Designing an antibody against a signal recognition particle protein

A tyrosine stands among the acidic and nonpolar side chains of a largely helical surface. It belongs to our target, a signal recognition particle sequence from Hyphomicrobiales, possibly a single domain. The binder is an antibody Fv, numbered sequentially along each chain. Every structure and outcome here is computed from models of the interface, and none is measured.

Target: MADTNYDLAESLGNLIAAEEFCDLSYNQDAIASFIEQKVPADDLEFVNSLDTDILYASDQLSEMSGSRKTAFCTQIKRTAKHYGFSK

Starting design: VH: QVQLVQSGAEVKKPGSSVKVSCKASGGSISNRAISWVRQAPGQGLEWMGGINQTFGTINYAQKFQGRVTITADESTSTAYMELSSLRSEDTAVYYCARRGHGKVGLAFWGQGTLVTVSS VL: DIQMTQSPSSLSASVGDRVTITCRASQSVNILLNWYQQKPGKAPKLLIYAASSLESGVPSRFSGSGSGTDFTLTISSLQPEDFATYYCQQNFGSRATFGQGTKVEIK

Here is the predicted structure of the unmutated complex.
């Protein structure tokens, strides 16, 4: 329970990195609300962890193409919708 | 409390293959991003390849392309590295390693597996 | 593959010395550069990740800096337990690479 913030940063980082890769456009207020709900206000390291995870995920995605990209982005679209980041 | 436990030391003949296992245990972990790194006696660290199950990618260093195969079994939390057409210069300690939460660095390392290739 | 070149290959230093190790990438790796310490017979230990972030449990005398192609690991006051080999590692792109290592020995 207490140590999920790094897992959350990784998950959110993957989702954010996939935004451009999958031709999506997220609602920025929805992202802010998600963070406000899930990240303790005193977690000063969350943003640094998120930035690092975005960089890592973006780089990993650059190697993905073809049917792999289609499958991945299909799931990303479903996940983003589930969290309210997109319509 | 992630622990990576590797299979035991092996002695192999030139031309054969070796398959090293790496089982993740402790906490709720998977083999999301497992790298394989080797170190020949008296030499530096050499990245061989890695698997990232989150993105469904497997990548190999150019030096090992065609000789190394990396796989994973999520049901057992075990990753595998197989190196074929072994030569004496493949004698090394082989490590599996995993990045830490919220980090790009390899925070968790297996104990290493000595593979000796001799006639 | 991105090549990582460390300098120096080895150095001799005394307890209390400031030690600086550099790492140069053949192309930009942004901040996706990590530093490891390795003692004989042991697996490497992560010290610094993402160029400048200190891994948990690592003493504050260790610090990292740089971005792009040029990176530095600094030990502000060398301690007896710091005699080891240090490696940089880029984790940019699909294929990570390690520097060749820097051995820090007691003078």
């Amino acid at each position: 329970m207490a140590d999920t913030n790094y897992d959350l940063a990784e998950s959110l980082g993957n989702l954010i990195a996939a935004e451009e890769f999958c031709d999506l456009s997220y609602n920025q207020d929805a992202i802010a609300s998600f963070i406000e709900q899930k990240v303790p206000a005193d977690d000063l390291e969350f943003v640094n962890s998120l930035d690092t995870d975005i960089l890592y995920a973006s780089d990993q995605l650059s190697e993905m193409s073809g049917s792999r990209k289609t499958a991945f982005c299909t799931q990303i679209k479903r996940t983003a919708k589930h969290y309210g980041f997109s319509k | 409390q992630v622990q990576l436990v590797q299979s035991g030391a092996e002695v192999k003949k030139p031309g054969s293959s070796v398959k090293v296992s790496c089982k993740a245990s402790g906490g709720s972990i998977s083999n999301r991003a497992i790298s394989w790194v080797r170190q020949a006696p008296g030499q530096g660290l050499e990245w061989m390849g890695g698997i990232n199950q989150t993105f469904g990618t497997i990548n190999y260093a150019q030096k090992f392309q065609g000789r190394v195969t990396i796989t994973a079994d999520e049901s057992t939390s075990t990753a595998y590295m197989e190196l074929s057409s072994l030569r004496s210069e493949d004698t090394a300690v082989y490590y599996c390693a995993r990045r830490g939460h919220g980090k790009v660095g390899l925070a968790f390392w297996g104990q290493g597996t000595l593979v000796t290739v001799s006639s | 593959d991105i090549q990582m070149t460390q300098s120096p290959s080895s150095l001799s230093a005394s307890v209390g010395d400031r030690v600086t190790i550099t790492c140069r990438a053949s192309q930009s790796v942004n901040i996706l550069l990590n530093w490891y310490q390795q003692k004989p017979g042991k697996a490497p230990k992560l010290l610094i990740y993402a160029a400048s972030s200190l891994e948990s449990g690592v003493p504050s005398r260790f610090s990292g800096s740089g971005s792009g192609t040029d990176f530095t690991l600094t030990i502000s006051s060398l301690q007896p337990e710091d005699f080891a080999t240090y490696y940089c590692q880029q984790n940019f792109g699909s294929r990570a690479t390690f520097g060749q290592g820097t051995k820090v020995e007691i003078k």

The starting design is the current lead as we begin, and its position on the target is uncertain.

1. What happens with heavy-chain F to Y at position 55 (CDR-H2) and G to T at position 102 (CDR-H3), neither residue having reliable contacts? Prediction: the pair is predicted to impair binding. The antibody still finds no definite position, so contacts cannot say why.

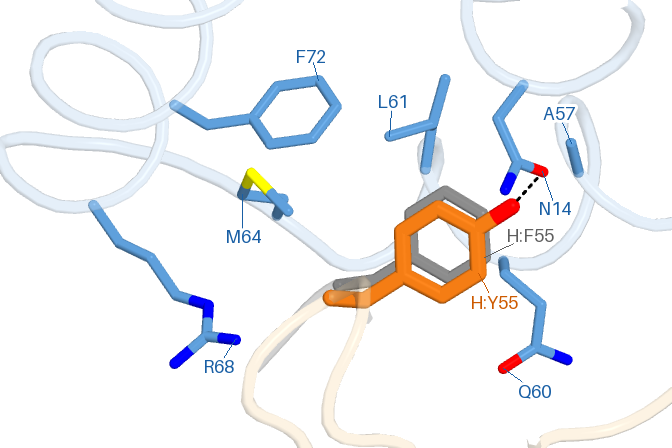
Heavy-chain F to Y at position 55 near target N14, Q60 and F72, with the old side chain gray, the new one orange and target residues blue. Each close-up shows one of several predicted models, with close polar atoms joined by dashes; a bond that most other predictions lack is treated as absent in the text.

2. What about heavy-chain T to P at position 54 (CDR-H2) and K to R at position 103 (CDR-H3), again without known partners? Prediction: they are predicted to be tolerated, with no gain. Proline restricts the backbone and arginine keeps the charge, but the placement stays unresolved.

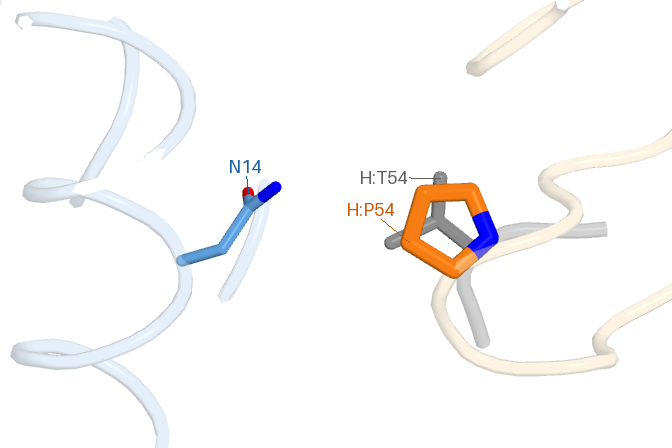
Heavy-chain T to P at position 54, with target N14.

3. Does heavy-chain R to W at position 99, a CDR-H3 residue with no established contacts, make a difference? Prediction: the computed effect is neutral. With neither version docked convincingly, we learn little about this position.

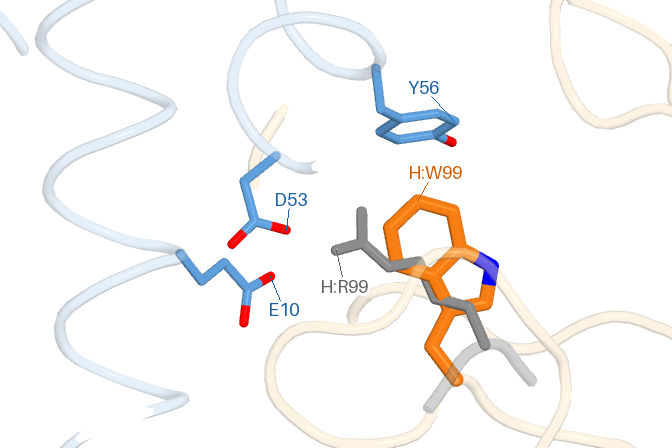
Heavy-chain R to W at position 99, with target E10, D53 and Y56.

4. How do light-chain N to I at position 91 and G to R at position 93 fare, both in CDR-L3 and without defined partners? Prediction: the pair is predicted to be advantageous and becomes the current lead. The antibody now settles, with light-chain I91 against target Y56. Light-chain R93 forms salt bridges with target D59 and E63, a hydrogen bond to S62, and backbone hydrogen bonds to D59 and Q60. A positive charge plausibly suits this acidic patch, though the mutations share the credit.

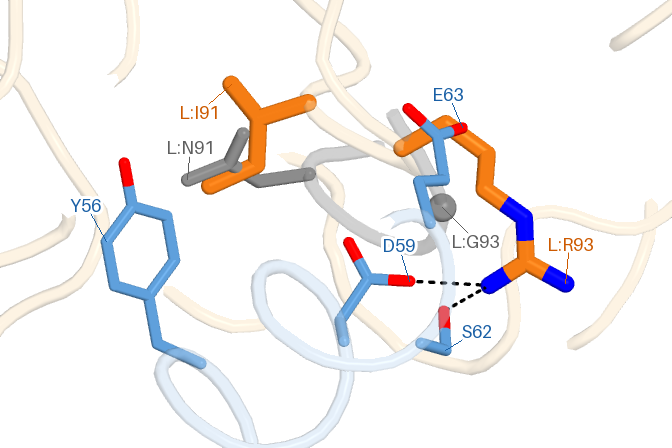
Light-chain N to I at position 91 and G to R at position 93, with target Y56, D59, S62 and E63.

5. What follows from heavy-chain G to R at position 56, where CDR-H2 grazes target R68? Prediction: it is predicted to be tolerated, and the current lead stays. The arginine also only brushes R68, apparently adding little.

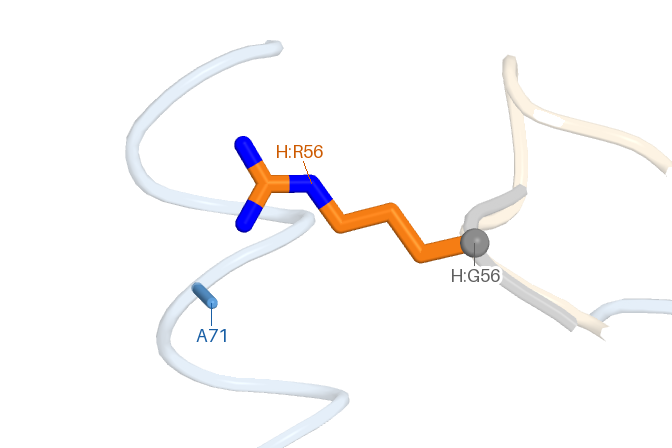
Heavy-chain G to R at position 56, with target A71.

6. Does shape matter in light-chain I to L at position 91, which rests against target Y56? Prediction: the computed effect is negligible, so we keep isoleucine. Leucine makes the same contact, suggesting that either branching pattern fits.

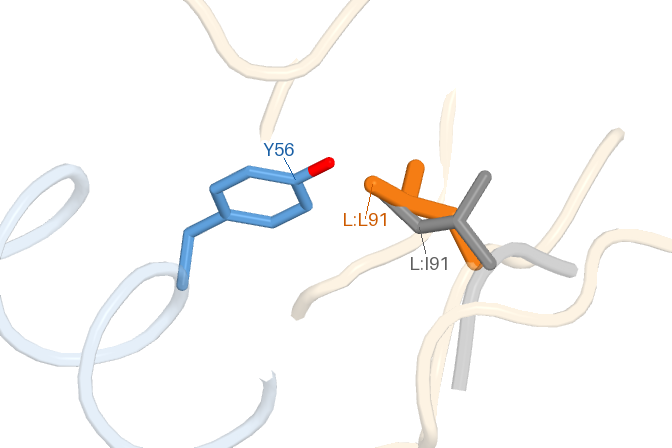
Light-chain I to L at position 91, with target Y56.

7. What of light-chain I to Y at position 31, where CDR-L1 meets target L55? Prediction: the mutation is predicted to be tolerated, without displacing the current lead. Tyrosine finds no lasting partner and some CDR-L3 contacts lapse, so the L55 contact seems dispensable.

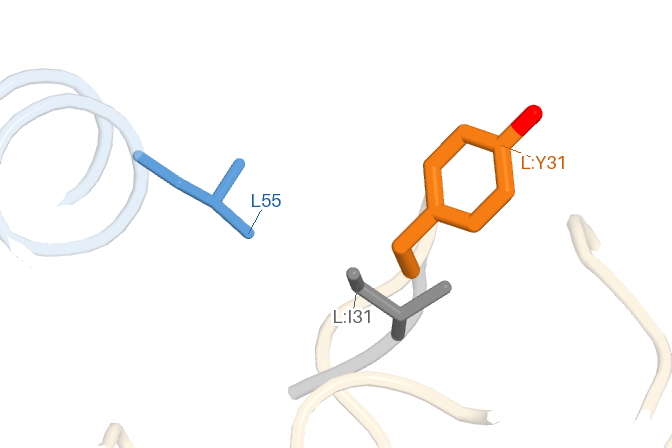
Light-chain I to Y at position 31, with target L55.

8. And light-chain I to M at position 91, beside target Y56? Prediction: the predicted effect is neutral, and isoleucine stays. Methionine only skims target Y56 and D59, so close packing here appears optional.

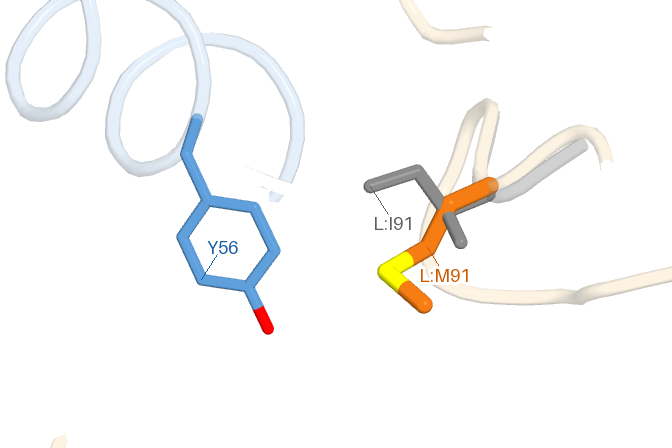
Light-chain I to M at position 91, with target Y56.

9. What if we combine heavy-chain F to Y at position 55 with light-chain S to N at position 94? The phenylalanine lies against target A57, Q60, L61, M64 and F72, and the serine hydrogen-bonds to target E63. Prediction: the pair is predicted to be tolerated, but is not carried forward. The tyrosine adds hydrogen bonds to target N14 and, through the backbone, R68, while the asparagine bonds to target Q60. Heavy-chain R32 loses its salt bridges to target D7 and E10, perhaps offsetting those gains.

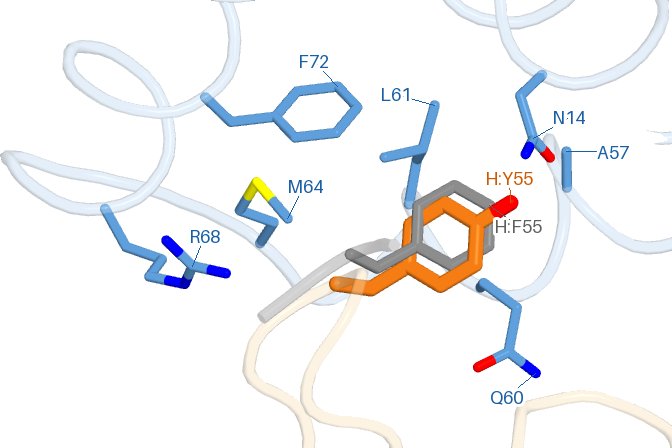
Heavy-chain F to Y at position 55, with target N14, M64, R68 and F72.

10. What does heavy-chain F to Y at position 55 do alone, in that same mostly nonpolar patch? Prediction: it is computed to be neutral, so phenylalanine remains. Tyrosine again bonds to target N14 and R68 but gives up M64. The ring, common to both, probably matters more than the hydroxyl.

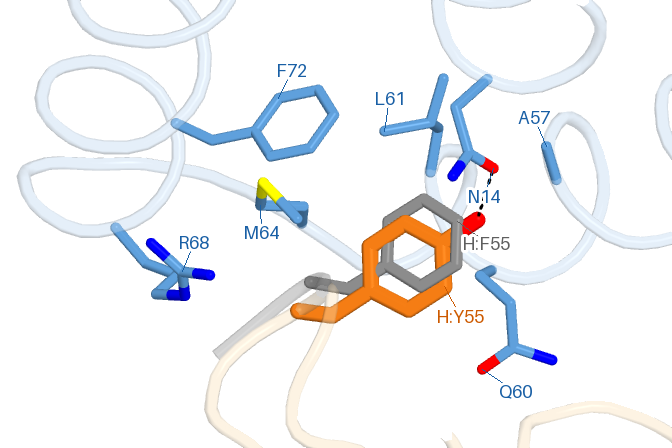
Heavy-chain F to Y at position 55, with target N14, A57, L61 and F72.

11. How does heavy-chain T to N at position 54, at the fringe of target N14 and F72, combine with light-chain I to L at position 91, against target Y56? Prediction: predicted binding hardly changes, and the current lead holds. Asparagine merely brushes F72 and leucine retains Y56, so neither seems to offer anything new.

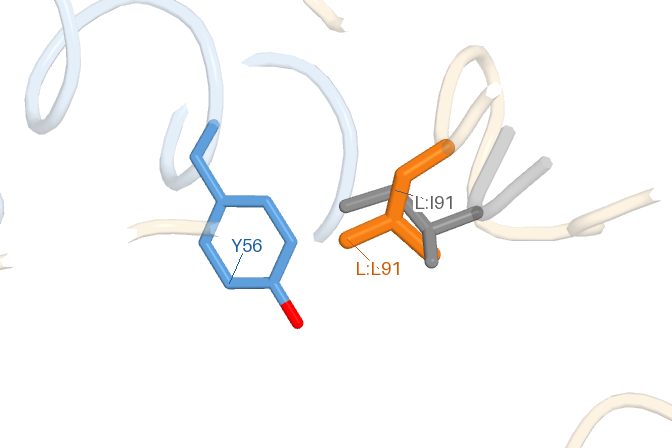
Light-chain I to L at position 91, with target Y56.

12. What comes of light-chain R to G at position 93 with S to T at position 94? The arginine engages target D59, Q60, S62 and E63, and the serine bonds to E63. Prediction: the pair is predicted to be damaging. The antibody loses its defined placement despite retaining light-chain I91. Removing the salt bridges is the likely cause, though the threonine may contribute.

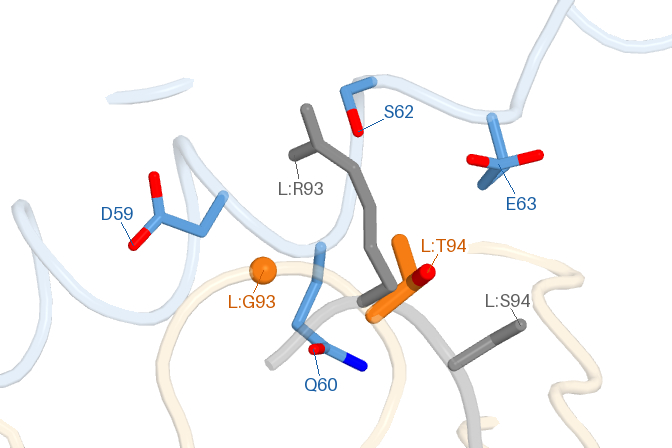
Light-chain R to G at position 93 and S to T at position 94, with target D59, Q60, S62 and E63.

13. What about heavy-chain N to D at position 52, where CDR-H2 just reaches target Y56? Prediction: it is predicted to improve binding, and becomes the current lead. Aspartate presses against Y56 and hydrogen-bonds to it, plausibly because a carboxylate is a strong acceptor for a tyrosine hydroxyl. Its neighbors engage too: heavy-chain F55 adds target Y56 and R68, and heavy-chain T57 bonds to target Q60, although some CDR-L3 contacts fade.

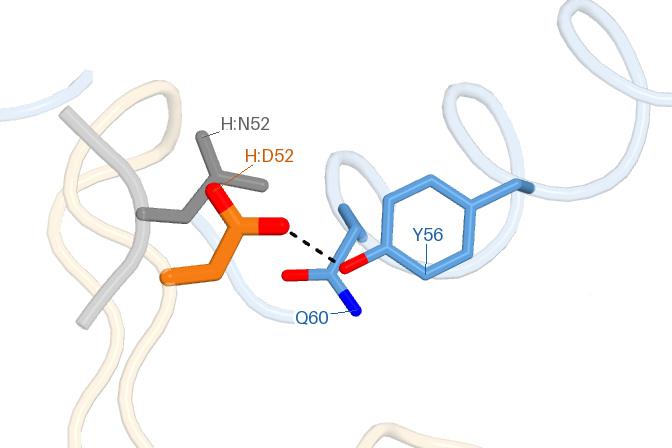
Heavy-chain N to D at position 52, with target Y56 and Q60.

14. How do heavy-chain N to V at position 31 and D to G at position 52 fare? The asparagine, in CDR-H1, grazes target E10, while the aspartate holds target Y56. Prediction: the pair is computed to be strongly unfavorable. Neither replacement keeps a steady contact, heavy-chain F55 leaves target Y56, and heavy-chain T57 releases target Q60. Losing the aspartate probably dominates, but it is not isolated here.

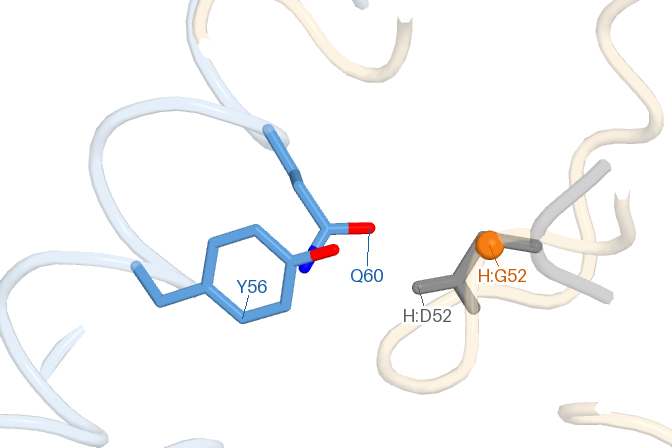
Heavy-chain D to G at position 52, with target Y56 and Q60.

15. What happens with heavy-chain G to F at position 102 and light-chain L to R at position 32 (CDR-L1)? The glycine skims target S49, T52 and D53, and the leucine lies against target L55 and D59. Prediction: the predicted effect is sharply negative. Yet phenylalanine reaches target Y6, A9 and S49, and arginine adds a salt bridge to target D59, while light-chain R93 loses its backbone bond there. Contacts explain this poorly. CDR-H3 may need glycine's flexibility, which would also fit candidate 1, but both candidates carry a second mutation.

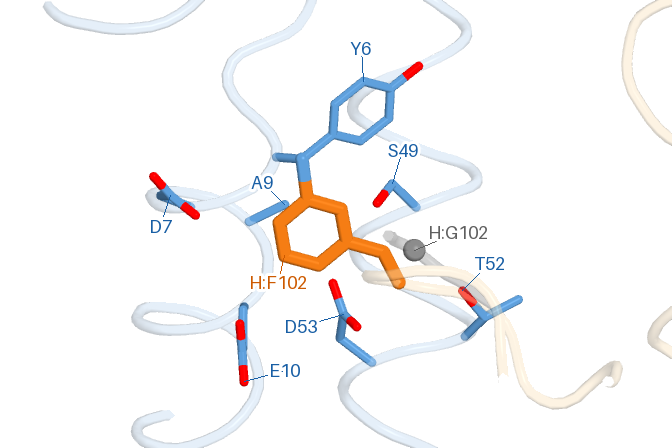
Heavy-chain G to F at position 102, with target Y6, A9, S49, T52 and D53.

16. What of heavy-chain R to Y at position 99, which now forms salt bridges with target E10 and D53 and leans on Y56? Prediction: it is predicted to be severely damaging. Tyrosine makes no stable contact, and this acidic spot likely needs the positive charge. Tryptophan presumably passed in candidate 3 because there was no settled interface to lose.

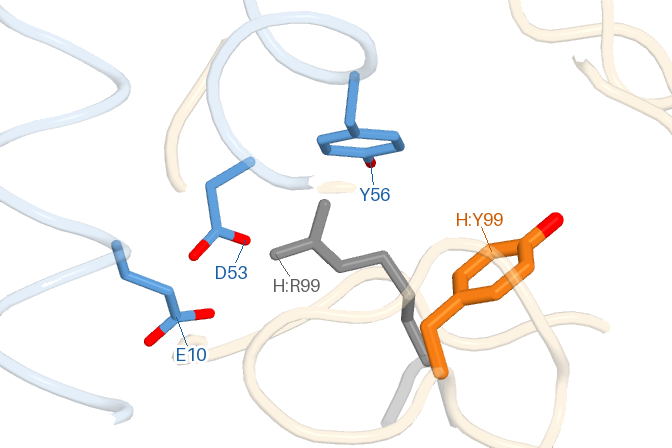
Heavy-chain R to Y at position 99, with target E10, D53 and Y56.

17. Does heavy-chain H to D at position 101, where CDR-H3 rests on target Y6, change anything? Prediction: it is computed to be favorable, and we adopt it as the current lead. Aspartate rests on the same Y6, so the contacts leave the gain unexplained.

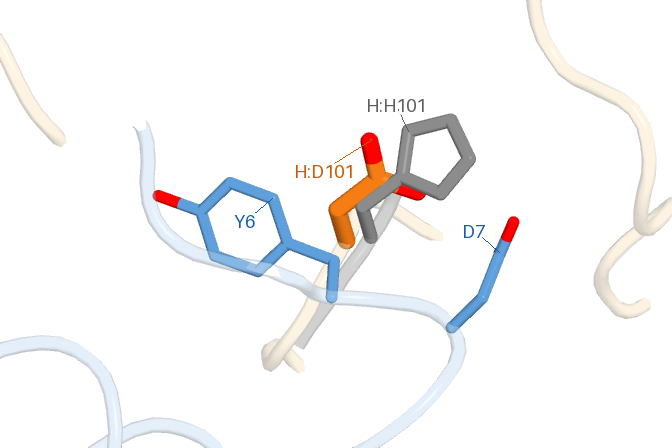
Heavy-chain H to D at position 101, with target Y6 and D7.

18. What about light-chain F to S at position 92, a CDR-L3 residue in faint contact with target D59? Prediction: it is predicted to impair binding greatly. Serine hydrogen-bonds to D59 and some packing appears elsewhere, but heavy-chain D52 loses target Y56 and heavy-chain R32 loses target D7. The ring may support the loop arrangement that positions the whole antibody.

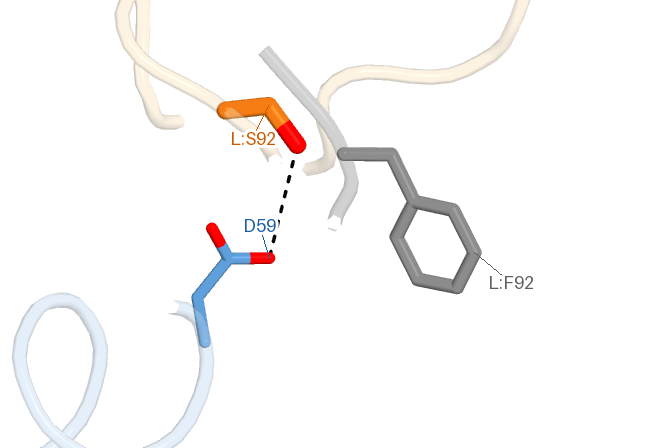
Light-chain F to S at position 92, with target D59.

The best design is candidate 17. It carries light-chain N to I at position 91 and G to R at position 93, plus heavy-chain N to D at position 52 and H to D at position 101. It is predicted to bind far better than the start, with moderate confidence in the modelled interface.

Final design: VH: QVQLVQSGAEVKKPGSSVKVSCKASGGSISNRAISWVRQAPGQGLEWMGGIDQTFGTINYAQKFQGRVTITADESTSTAYMELSSLRSEDTAVYYCARRGDGKVGLAFWGQGTLVTVSS VL: DIQMTQSPSSLSASVGDRVTITCRASQSVNILLNWYQQKPGKAPKLLIYAASSLESGVPSRFSGSGSGTDFTLTISSLQPEDFATYYCQQIFRSRATFGQGTKVEIK

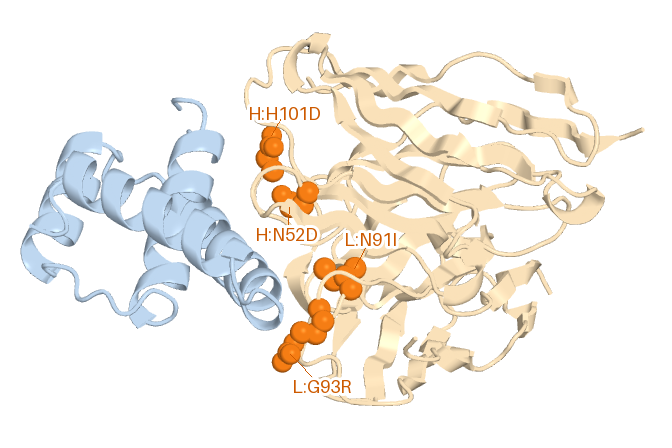
The final complex, with the target pale blue, the binder pale orange and side chains that differ from the start as orange spheres.

What does this target want? The predictions favor surrounding target Y56, with a hydrogen-bonding aspartate at heavy-chain 52 and packing from heavy-chain F55, R99 and V104. They favor arginines facing the target's acids: light-chain R93 at D59, heavy-chain R99 at D53, and heavy-chain R32 at D7 and E10. An aromatic ring at heavy-chain 55 suits the patch around target L61 and F72, aspartate is preferred to histidine at heavy-chain 101, and light-chain 91 accepts several aliphatic side chains.

The predictions argue against replacing heavy-chain R99 with tyrosine or shrinking light-chain F92 to serine. Less certainly, since these were paired mutations, they discourage glycine at light-chain 93 or heavy-chain 52, bulk at heavy-chain 102, and arginine at light-chain 32.